# Refining a minibinder against an Opitutae monooxygenase

The starting design was a helical minibinder of 63 residues, set against an antibiotic biosynthesis monooxygenase from Opitutae.

Target sequence, possibly one domain of the protein: MSHIVILEGSVPTDKLEACVELFAKNRLADTKTYDGCQSCLGAVNKSESVITLWTQWESAEHFDRYMEWRTERGDFAEVLSYFIGEPRITRSKLFFS

Starting binder: MSEESLKLLFRLAKSFPPEVFLNNPRARRVAYRKYRLAKNASSEEVRRLYREARREIRRILAS

Co-folded model of the target and the binder:
């Protein structure tokens, strides 16, 4: 059963465009092509200055391996540092698609 | 993996300039090891692992 990871967080208004660009060009491009990634969507609510990421994985283990790889690269910190406070992160099993 | 384990990485990202992880393999290795231990850990254990990682990385940066 596919594994869904959703991240949602607020970004300072004056940094929103840079944050969206960093996610799109450098982080989500890698994520989209990583083994077991089935879908990788990023959305921005400009009026609320909120970014939402929706990723779908073959399994929880595929996501876990992806996160280990991301951590070993060391590039997780820059993008996460944009968020005001802790982003909301949920992990779910896909029950319909 | 526990829902809390990703919070370890977020807290580390806020505790240090991002170039620490980009430019320091020892710091990345600490983050990696603690993240792996956090995958099945309780909230309390995740907080402890974060504090340990923060302390270890500070030591690396001071050396």
């Amino acid at each position: 059963m596919s594994h869904i990871v959703i991240l949602e967080g607020s970004v300072p208004t004056d940094k929103l465009e840079a944050c969206v660009e960093l996610f799109a060009k450098n982080r989500l491009a890698d994520t989209k092509t990583y083994d077991g990634c089935q879908s990788c969507l990023g959305a921005v609510n400009k009026s609320e200055s909120v970014i939402t990421l929706w990723t779908q994985w073959e399994s929880a283990e595929h996501f876990d391996r992806y996160m280990e790889w991301r951590t070993e690269r060391g590039d997780f910190a820059e993008v996460l540092s944009y968020f005001i406070g802790e982003p909301r992160i949920t992990r779910s099993k896909l029950f319909f698609s | 993996m526990s829902e809390e384990s990703l919070k370890l990485l977020f807290r580390l990202a806020k505790s240090f300039p991002p170039e620490v992880f980009l430019n320091n393999p020892r710091a990345r290795r600490v983050a990696y090891r603690k993240y792996r231990l956090a995958k099945n850990a309780s909230s309390e254990e995740v907080r402890r692992l974060y504090r340990e990682a923060r302390r270890e990385i500070r030591r690396i940066l001071a050396s």

The binder's first helix laid Leu6, Leu9 and Ala13 along a hydrophobic patch formed by target Phe63, Met67, Phe76, Ala77 and Ile89, while binder Lys14 hydrogen-bonded to the target backbone. Its second helix covered target Gly74 through Glu78, and its third faced the target's acidic Asp64, Glu68 and Glu72.

All structures and outcomes here were computed, and none was checked in the laboratory. Each step mutated only the binder and was judged against the running best, initially the starting design.

## Step 1: Phe10Tyr/Pro18Val/Phe21Thr

Phe10 lay against target Gly85, Glu86 and Pro87. In the second helix, Pro18 touched target Ala77 and Glu78, and Phe21 covered target Gly74, Phe76 and Ala77.

Predicted affinity held about level, and the starting design stayed. Tyr10 hydrogen-bonded to the backbone of target Phe83 and Gly85, but Val18 and Thr21 touched less of the target. Gains and losses may have cancelled.

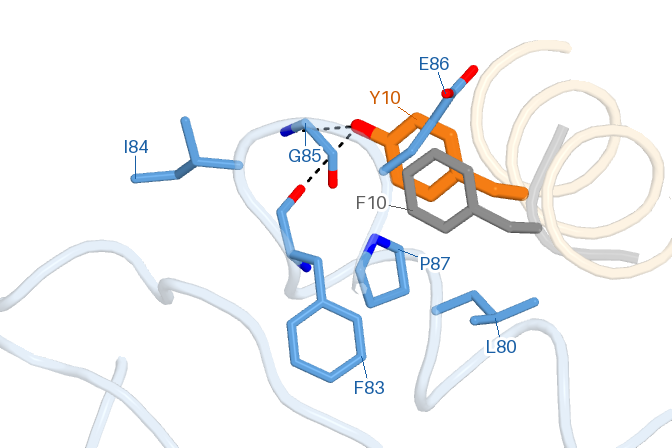
Phe10Tyr near target Phe83, Gly85 and Pro87, with the old side chain gray, the new one orange and target residues blue. In every panel, a dashed line is a polar contact in that particular model; some don't hold up in repeat predictions, and the text doesn't count them.

## Step 2: Leu6Ala/Leu9Ile/Arg11Leu

Leu6 nestled among target Phe63, Met67 and Ile89, Leu9 met target Phe76, and Arg11 formed a salt bridge with target Glu86.

Predicted affinity fell. Although Ile9 reached target Met67 and Thr71 as well as Phe76, Ala6 and Leu11 only grazed the surface. Losing both hydrophobic bulk and a charge pair probably outweighed the added packing.

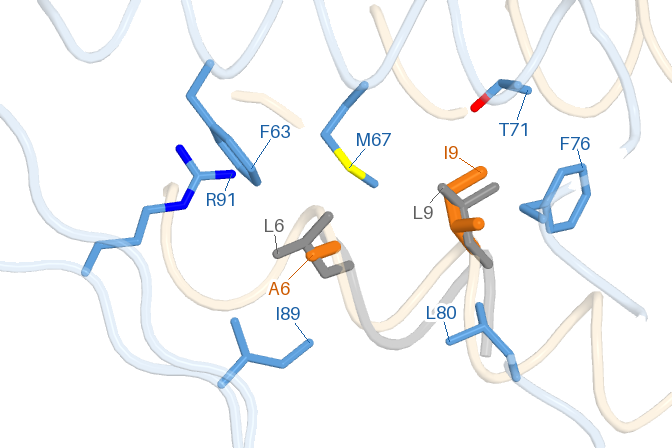
Leu9Ile and Leu6Ala beside target Phe63, Met67, Phe76 and Ile89.

## Step 3: Glu3Asp/Leu6Ile/Ala13Leu

All three sites lay in the first helix. Glu3 scarcely reached target Arg91, Leu6 sat on the hydrophobic patch, and Ala13 touched only target Ala77.

Predicted affinity rose, making this the running best. Asp3 and Ile6 kept their predecessors' partners, while Leu13 spread across target Phe76, Ala77 and Leu80. Binder Phe10 also traded target Gly85 and Glu86 for Leu7, Phe76 and Leu80. Better burial of nonpolar surface is a plausible cause, though no mutation was isolated.

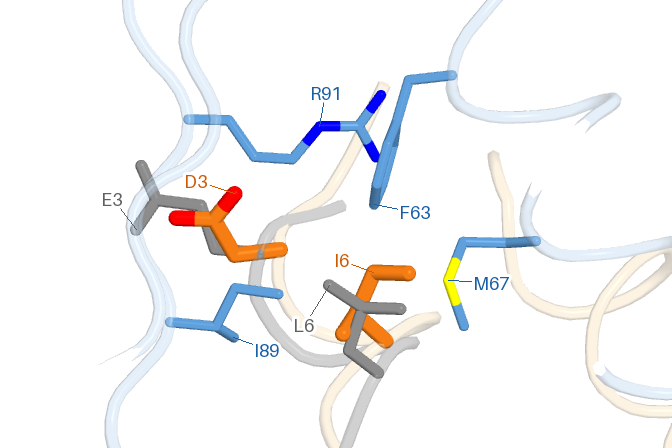
Leu6Ile and Glu3Asp with target Phe63, Met67, Ile89 and Arg91.

## Step 4: Ser5Tyr

Ser5, early in the first helix, had no lasting contact with the target.

The mutation left predicted affinity essentially unchanged and was not kept. Tyr5 leaned on target Arg91 and hydrogen-bonded to it and to Asp64. Such bonds may do little more than replace those that charged groups already make with water.

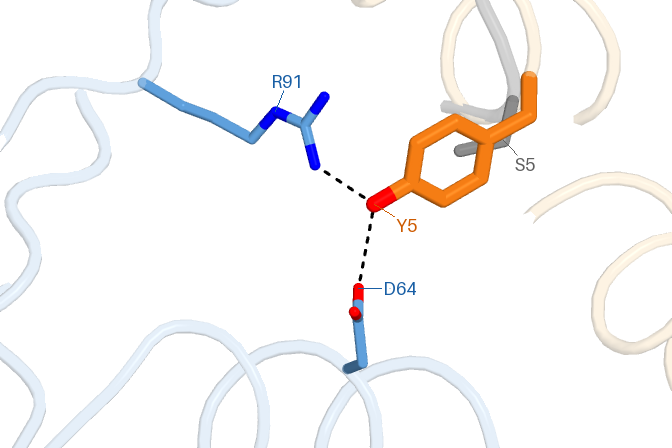
Ser5Tyr beside target Asp64 and Arg91.

## Step 5: Phe10Trp/Phe21Thr/Tyr32Asp

Phe10 now sat among target Leu7, Phe76, Leu80, Pro87 and Ile89. Phe21 touched target Ala77, and Tyr32, in the third helix, lay across target Glu68 and Glu72.

Predicted affinity fell sharply, and the binder docked differently. Trp10 lay on target Gly85 through Pro87, Thr21 hydrogen-bonded to target Ser81, and Asp32 bonded to the backbone of target Phe76 and Ala77. The indole may have been too large for the pocket, or the aspartate repelled by the glutamates.

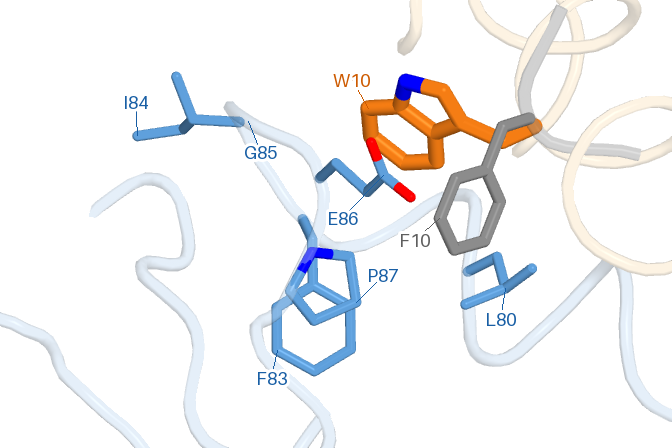
Phe10Trp near target Gly85, Glu86 and Pro87, with the old binder superimposed on the new pose.

## Step 6: Leu13Asp/Phe21His/Leu22Phe

Leu13 covered target Phe76, Ala77 and Leu80, Phe21 shared target Ala77, and Leu22 brushed target Gly74.

A large fall in predicted affinity followed. The variant could not be placed reliably, so its contacts were unknown. Burying a carboxylate against hydrophobic residues is costly, which makes Asp13 a suspect, but the other mutations may have contributed.

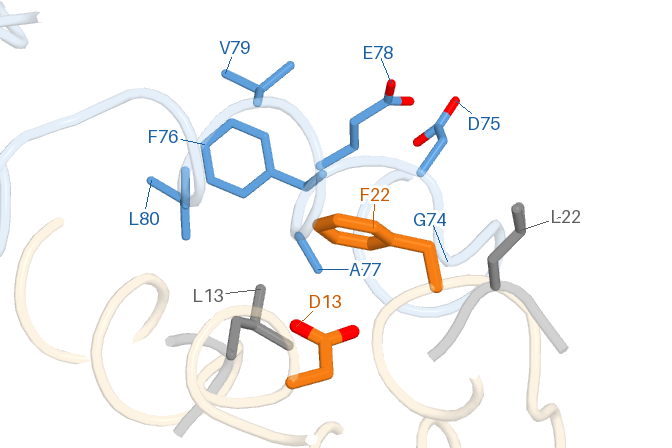
Leu13Asp and Leu22Phe near target Gly74, Phe76 and Leu80, with the variant superimposed on the earlier pose.

## Step 7: Leu22Ala/Arg28Lys/Arg36Pro

Leu22 lay at the edge of target Gly74. Arg28 rested on that glycine and hydrogen-bonded to the backbone of target Glu72, while Arg36 formed a salt bridge with target Glu68.

With these mutations, predicted affinity fell. Ala22 remained marginal and Lys28 kept the backbone bond, but target Glu68 lost its salt bridges to binder positions 36 and 39. Weaker charge pairing is a likely reason, and proline may also have strained the third helix.

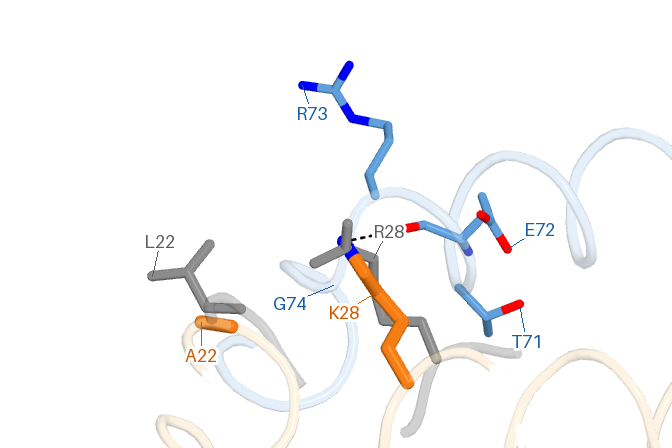
Arg28Lys and Leu22Ala alongside target Thr71 through Gly74.

## Step 8: Tyr35Phe

Tyr35, in the third helix, pressed its ring against target Met67 and Glu68 and hydrogen-bonded to target Asp64.

Predicted affinity hardly moved, and the running best stood. Phe35 preserved the ring contacts without the hydrogen bond, suggesting that the hydroxyl contributed little.

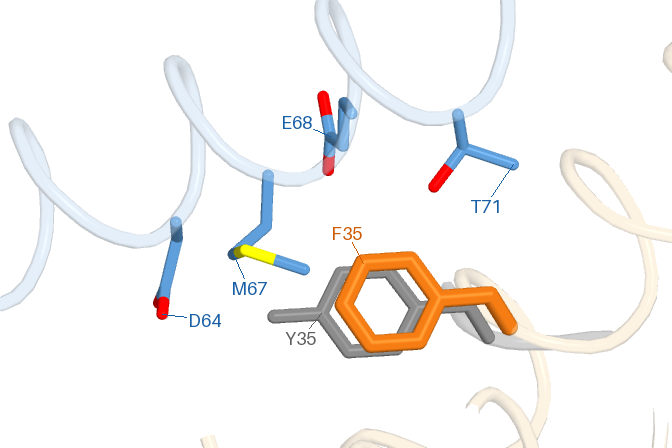
Tyr35Phe with target Asp64, Met67 and Glu68.

## Step 9: Tyr35Phe/Ala41Gly/Tyr50Phe

Tyr35 still met target Asp64, Met67 and Glu68. Neither Ala41, in a binder loop, nor Tyr50, in the fourth helix, touched the target consistently.

Predicted affinity rose markedly, and all three mutations were carried forward. Phe35 packed as in step 8, and Gly41 and Phe50 stayed off the interface. Elsewhere, binder Asp3 gained a salt bridge to target Arg91, and binder Met1 made backbone hydrogen bonds with target Asp64 and Arg91. Since Tyr35Phe alone was neutral, the gain apparently needed at least one of the other mutations. They may have adjusted the binder's fold, but the contacts do not show how.

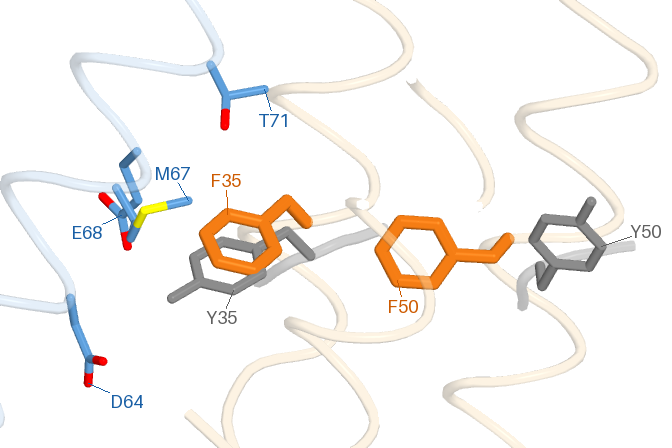
Tyr35Phe and Tyr50Phe, shown with target Asp64, Met67, Glu68 and Thr71.

## Step 10: Phe10Met/Leu13Gln/Tyr32Val

Phe10 filled the hydrophobic pocket, Leu13 covered target Phe76, Ala77 and Leu80, and Tyr32 rested on target Glu68 and Glu72.

There was no clear change in predicted affinity, so the set was dropped. Met10 retained only target Leu80 and Ile89. Gln13 left target Leu80 but hydrogen-bonded to the backbone of target Ala77, and Val32 added target Thr71. Thinner packing in the pocket may have offset gains elsewhere.

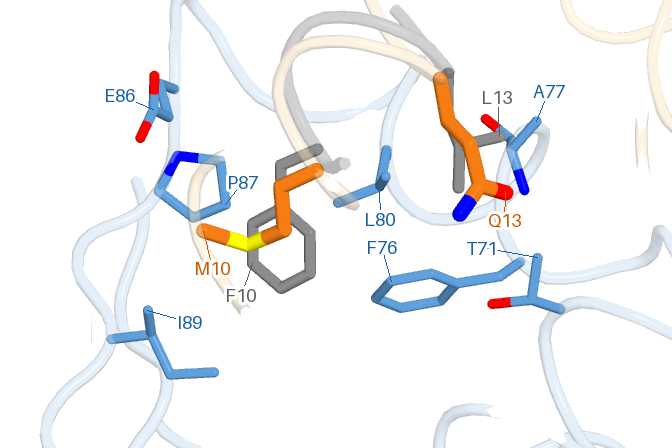
Phe10Met and Leu13Gln among target Phe76, Ala77, Leu80 and Ile89.

## Step 11: Tyr32Val

Here Tyr32, lying over target Glu68 and Glu72, was mutated alone.

Predicted affinity rose, and Val32 entered the running best. It kept both glutamate contacts and added target Thr71, while binder Ile6 gained target Phe63 and binder Phe10 gained target Met67. Despite some lost packing, notably at binder Leu13, the compact side chain probably let the helices seat better. By comparison, the other two mutations of step 10 appeared jointly unfavorable.

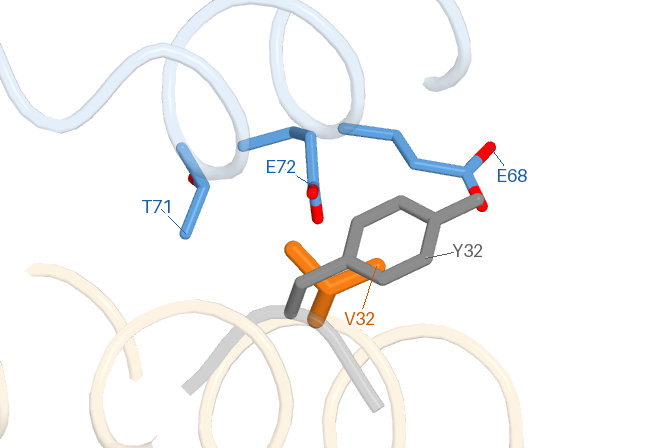
Tyr32Val against target Glu68, Thr71 and Glu72.

## Step 12: Phe10His/Lys14Arg/Phe21Ser

Phe10 was surrounded by target Leu7, Met67, Phe76, Leu80 and Ile89. Lys14 hydrogen-bonded to the backbone of target Leu80, Phe83 and Gly85, and Phe21 touched target Ala77.

The fall in predicted affinity was steep. His10 lost target Leu7 and Met67, Arg14 lost the bond to target Phe83, and Ser21 exchanged its packing for a backbone bond with target Gly74. A polar ring in a nonpolar pocket could explain part of the loss.

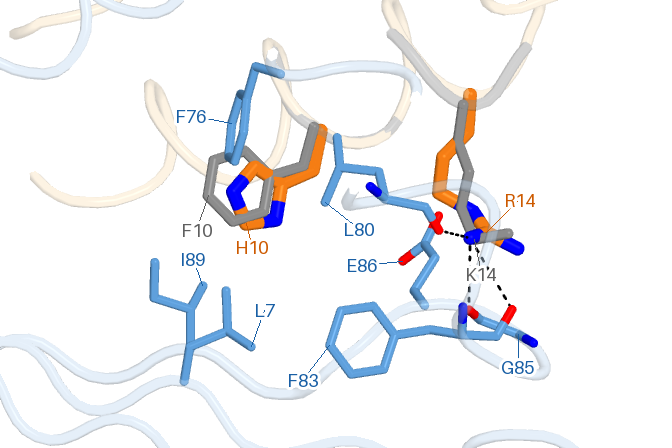
Lys14Arg and Phe10His near target Phe76, Leu80, Phe83 and Gly85.

## Step 13: Lys14Asn/Pro18Val/Phe21Asn

Lys14 bound the backbone where a target helix gave way to a loop. Pro18 lay on target Ala77, Glu78 and Ser81, with binder Phe21 sharing the alanine.

Predicted affinity fell a long way. Asn14 only skimmed target Leu80 and Ser81, Val18 lost target Ser81, and Asn21 stayed on target Ala77. Asparagine was probably too short to reach the carbonyls that lysine had bridged.

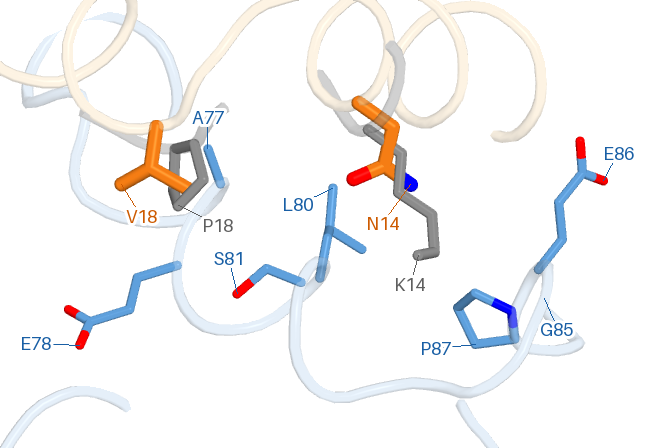
Lys14Asn and Pro18Val with target Ala77, Glu78, Leu80 and Ser81.

## Step 14: Lys14Arg/Val32Phe/Phe35Tyr

Lys14 held the target loop, Val32 fitted against target Glu68, Thr71 and Glu72, and Phe35 covered target Met67 and Glu68.

This combination brought a large fall in predicted affinity. Arg14 kept the backbone bonds and Tyr35 the ring contacts, but Phe32 lost target Thr71. Binder Met1 and Asp3 also lost their polar links to target Asp64 and Arg91. Renewed bulk at position 32 may have shifted the binder, though the blame cannot be apportioned.

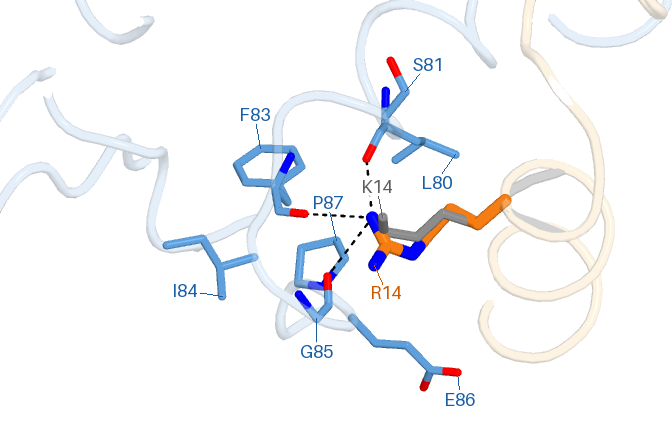
Lys14Arg beside target Leu80, Phe83, Gly85 and Pro87.

## Step 15: Phe10Tyr

Phe10 occupied the pocket lined by target Leu7, Met67, Phe76, Leu80 and Ile89.

Predicted affinity stayed much the same, and phenylalanine was retained. Tyr10 touched the same residues without the hydrogen bonds seen in step 1. The pocket seemed to accommodate the hydroxyl without rewarding it.

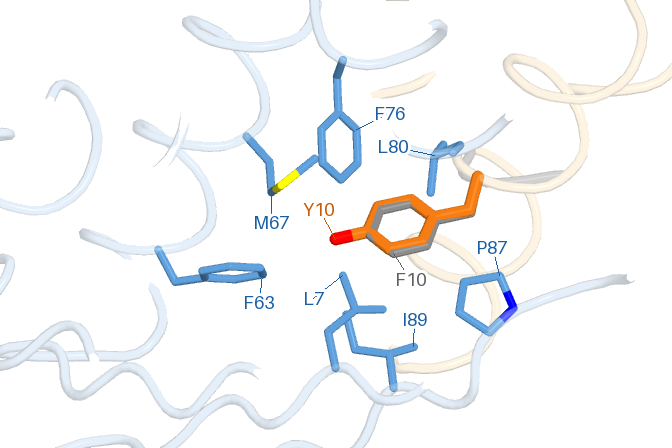
Phe10Tyr among target Leu7, Met67, Phe76, Leu80 and Ile89.

## Step 16: Lys14Asn/Phe21Leu/Val32His

Lys14 bonded to the backbone of target Leu80, Phe83 and Gly85, Phe21 met target Ala77, and Val32 touched target Glu68, Thr71 and Glu72.

Predicted affinity fell heavily, and no dependable arrangement of the complex emerged. Without contacts to inspect, one can only suggest that shortening residue 14 while enlarging residue 32 disturbed two separate parts of the interface.

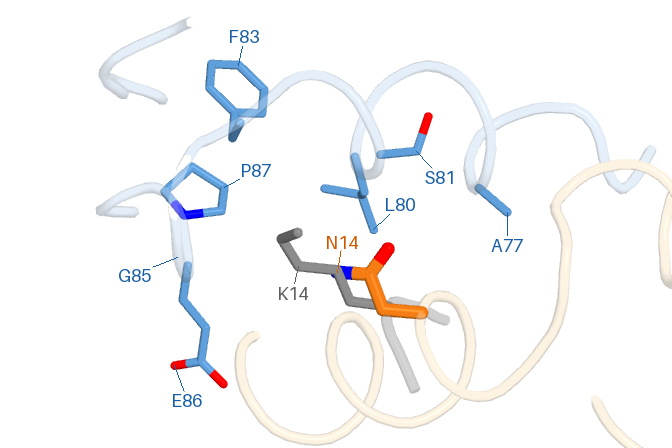
Lys14Asn, shown with target Leu80, Phe83 and Gly85.

## Step 17: Leu13Phe

In the running best, Leu13 rested only on target Leu80.

Predicted affinity fell with this single mutation. Phe13 additionally reached target Thr71, Phe76 and Ala77, but binder Met1 lost its hold on target Asp64 and Arg91. The ring may have levered the start of the first helix away, so that more local contact came with a poorer overall fit.

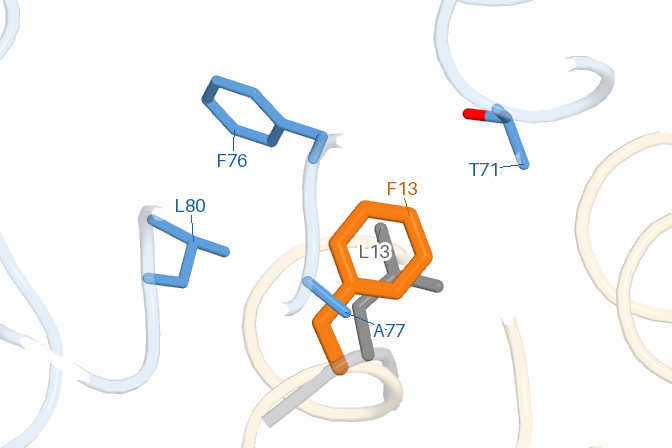
Leu13Phe against target Thr71, Phe76, Ala77 and Leu80.

## Step 18: Lys14Met/Phe35His/Arg36Tyr

Lys14 supplied hydrogen bonds to the target backbone, Phe35 lay on target Met67 and Glu68, and Arg36 paired with that glutamate.

The result was a pronounced fall in predicted affinity. Met14 touched target Leu80, Glu86 and Pro87, but its side chain could not donate hydrogen bonds. His35 lost target Met67, and Tyr36 hardly reached target Glu68. Removing two positive groups from this acidic site probably added to the cost of the lost packing.

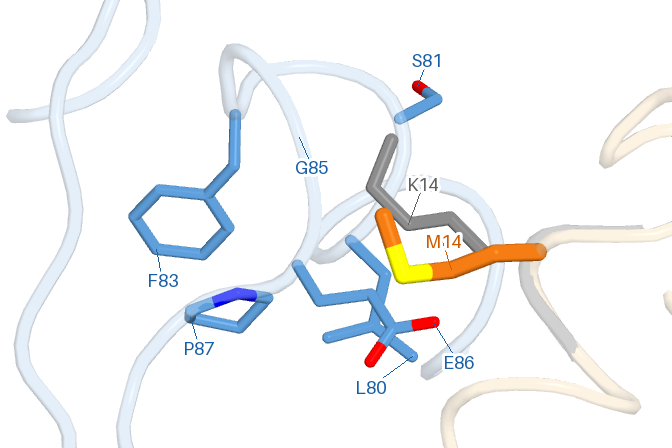
Lys14Met near target Leu80, Phe83, Glu86 and Pro87.

## Step 19: Ile6Val/Pro18Gln/Arg36Val

Ile6 contacted target Phe63, Ile89 and Arg91, Pro18 touched target Ala77, Glu78 and Ser81, and Arg36 bridged to target Glu68.

Predicted affinity fell substantially. Gln18 kept proline's partners, but Val6 no longer reached target Phe63, Val36 could not form the salt bridge, and binder Met1 lost its backbone bonds. These hydrophobic and polar losses likely accumulated.

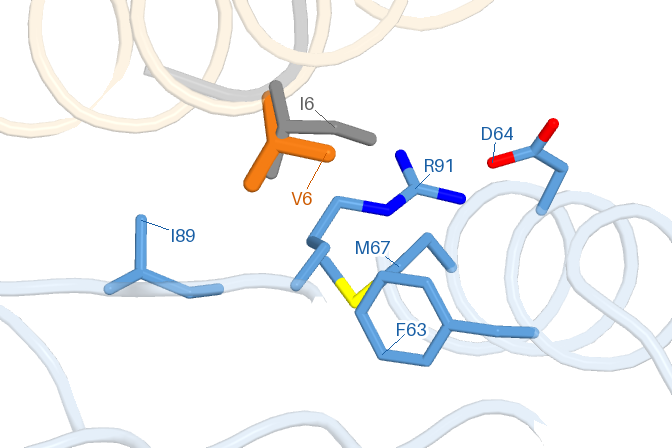
Ile6Val with target Phe63, Ile89 and Arg91.

## The final design

The best design overall came from step 11 and carried Glu3Asp/Leu6Ile/Ala13Leu/Tyr32Val/Tyr35Phe/Ala41Gly/Tyr50Phe. Its predicted affinity was far above that of the start, and its interface was modelled with confidence.

Final binder: MSDESIKLLFRLLKSFPPEVFLNNPRARRVAVRKFRLAKNGSSEEVRRLFREARREIRRILAS

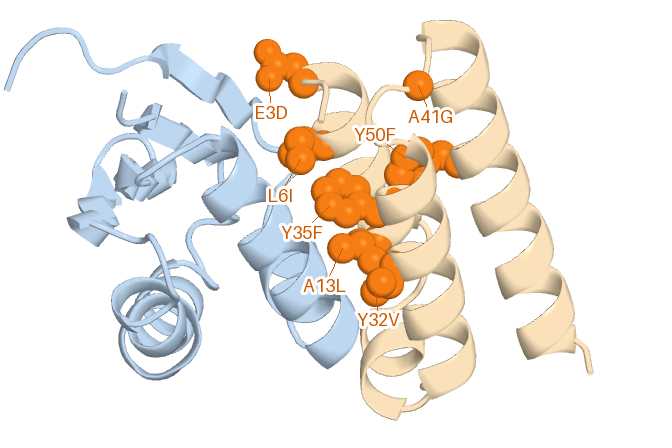
The final complex, with the target pale blue, the binder pale orange and side chains that differ from the start as orange spheres.

## What this target wants from a binder

The predictions favored a first helix with well-sized hydrophobic side chains: isoleucine at position 6 against target Phe63 and Ile89, phenylalanine or tyrosine at 10 in the pocket around target Phe76, and leucine at 13 on target Leu80. They also favored lysine at 14, bonded to the backbone of target Leu80, Phe83 and Gly85. Every variant that replaced it fared far worse, although each carried other mutations too.

On the third helix, the preferred pattern was a compact valine at 32 beside target Thr71 and a phenyl ring at 35 over target Met67. Complementary charges lined the rim, with binder Asp3, Arg11 and Arg36 pairing with target Arg91, Glu86 and Glu68, respectively. Positions off the interface also deserved attention, since binder Gly41 and Phe50 were part of the largest predicted gain.

The predictions argued directly against phenylalanine at binder position 13. Less directly, through combined mutations, they discouraged shrinking residue 6, putting tryptophan or histidine at 10, placing aspartate at 13 or 32, returning a ring to 32, and giving up the positive charge at 36.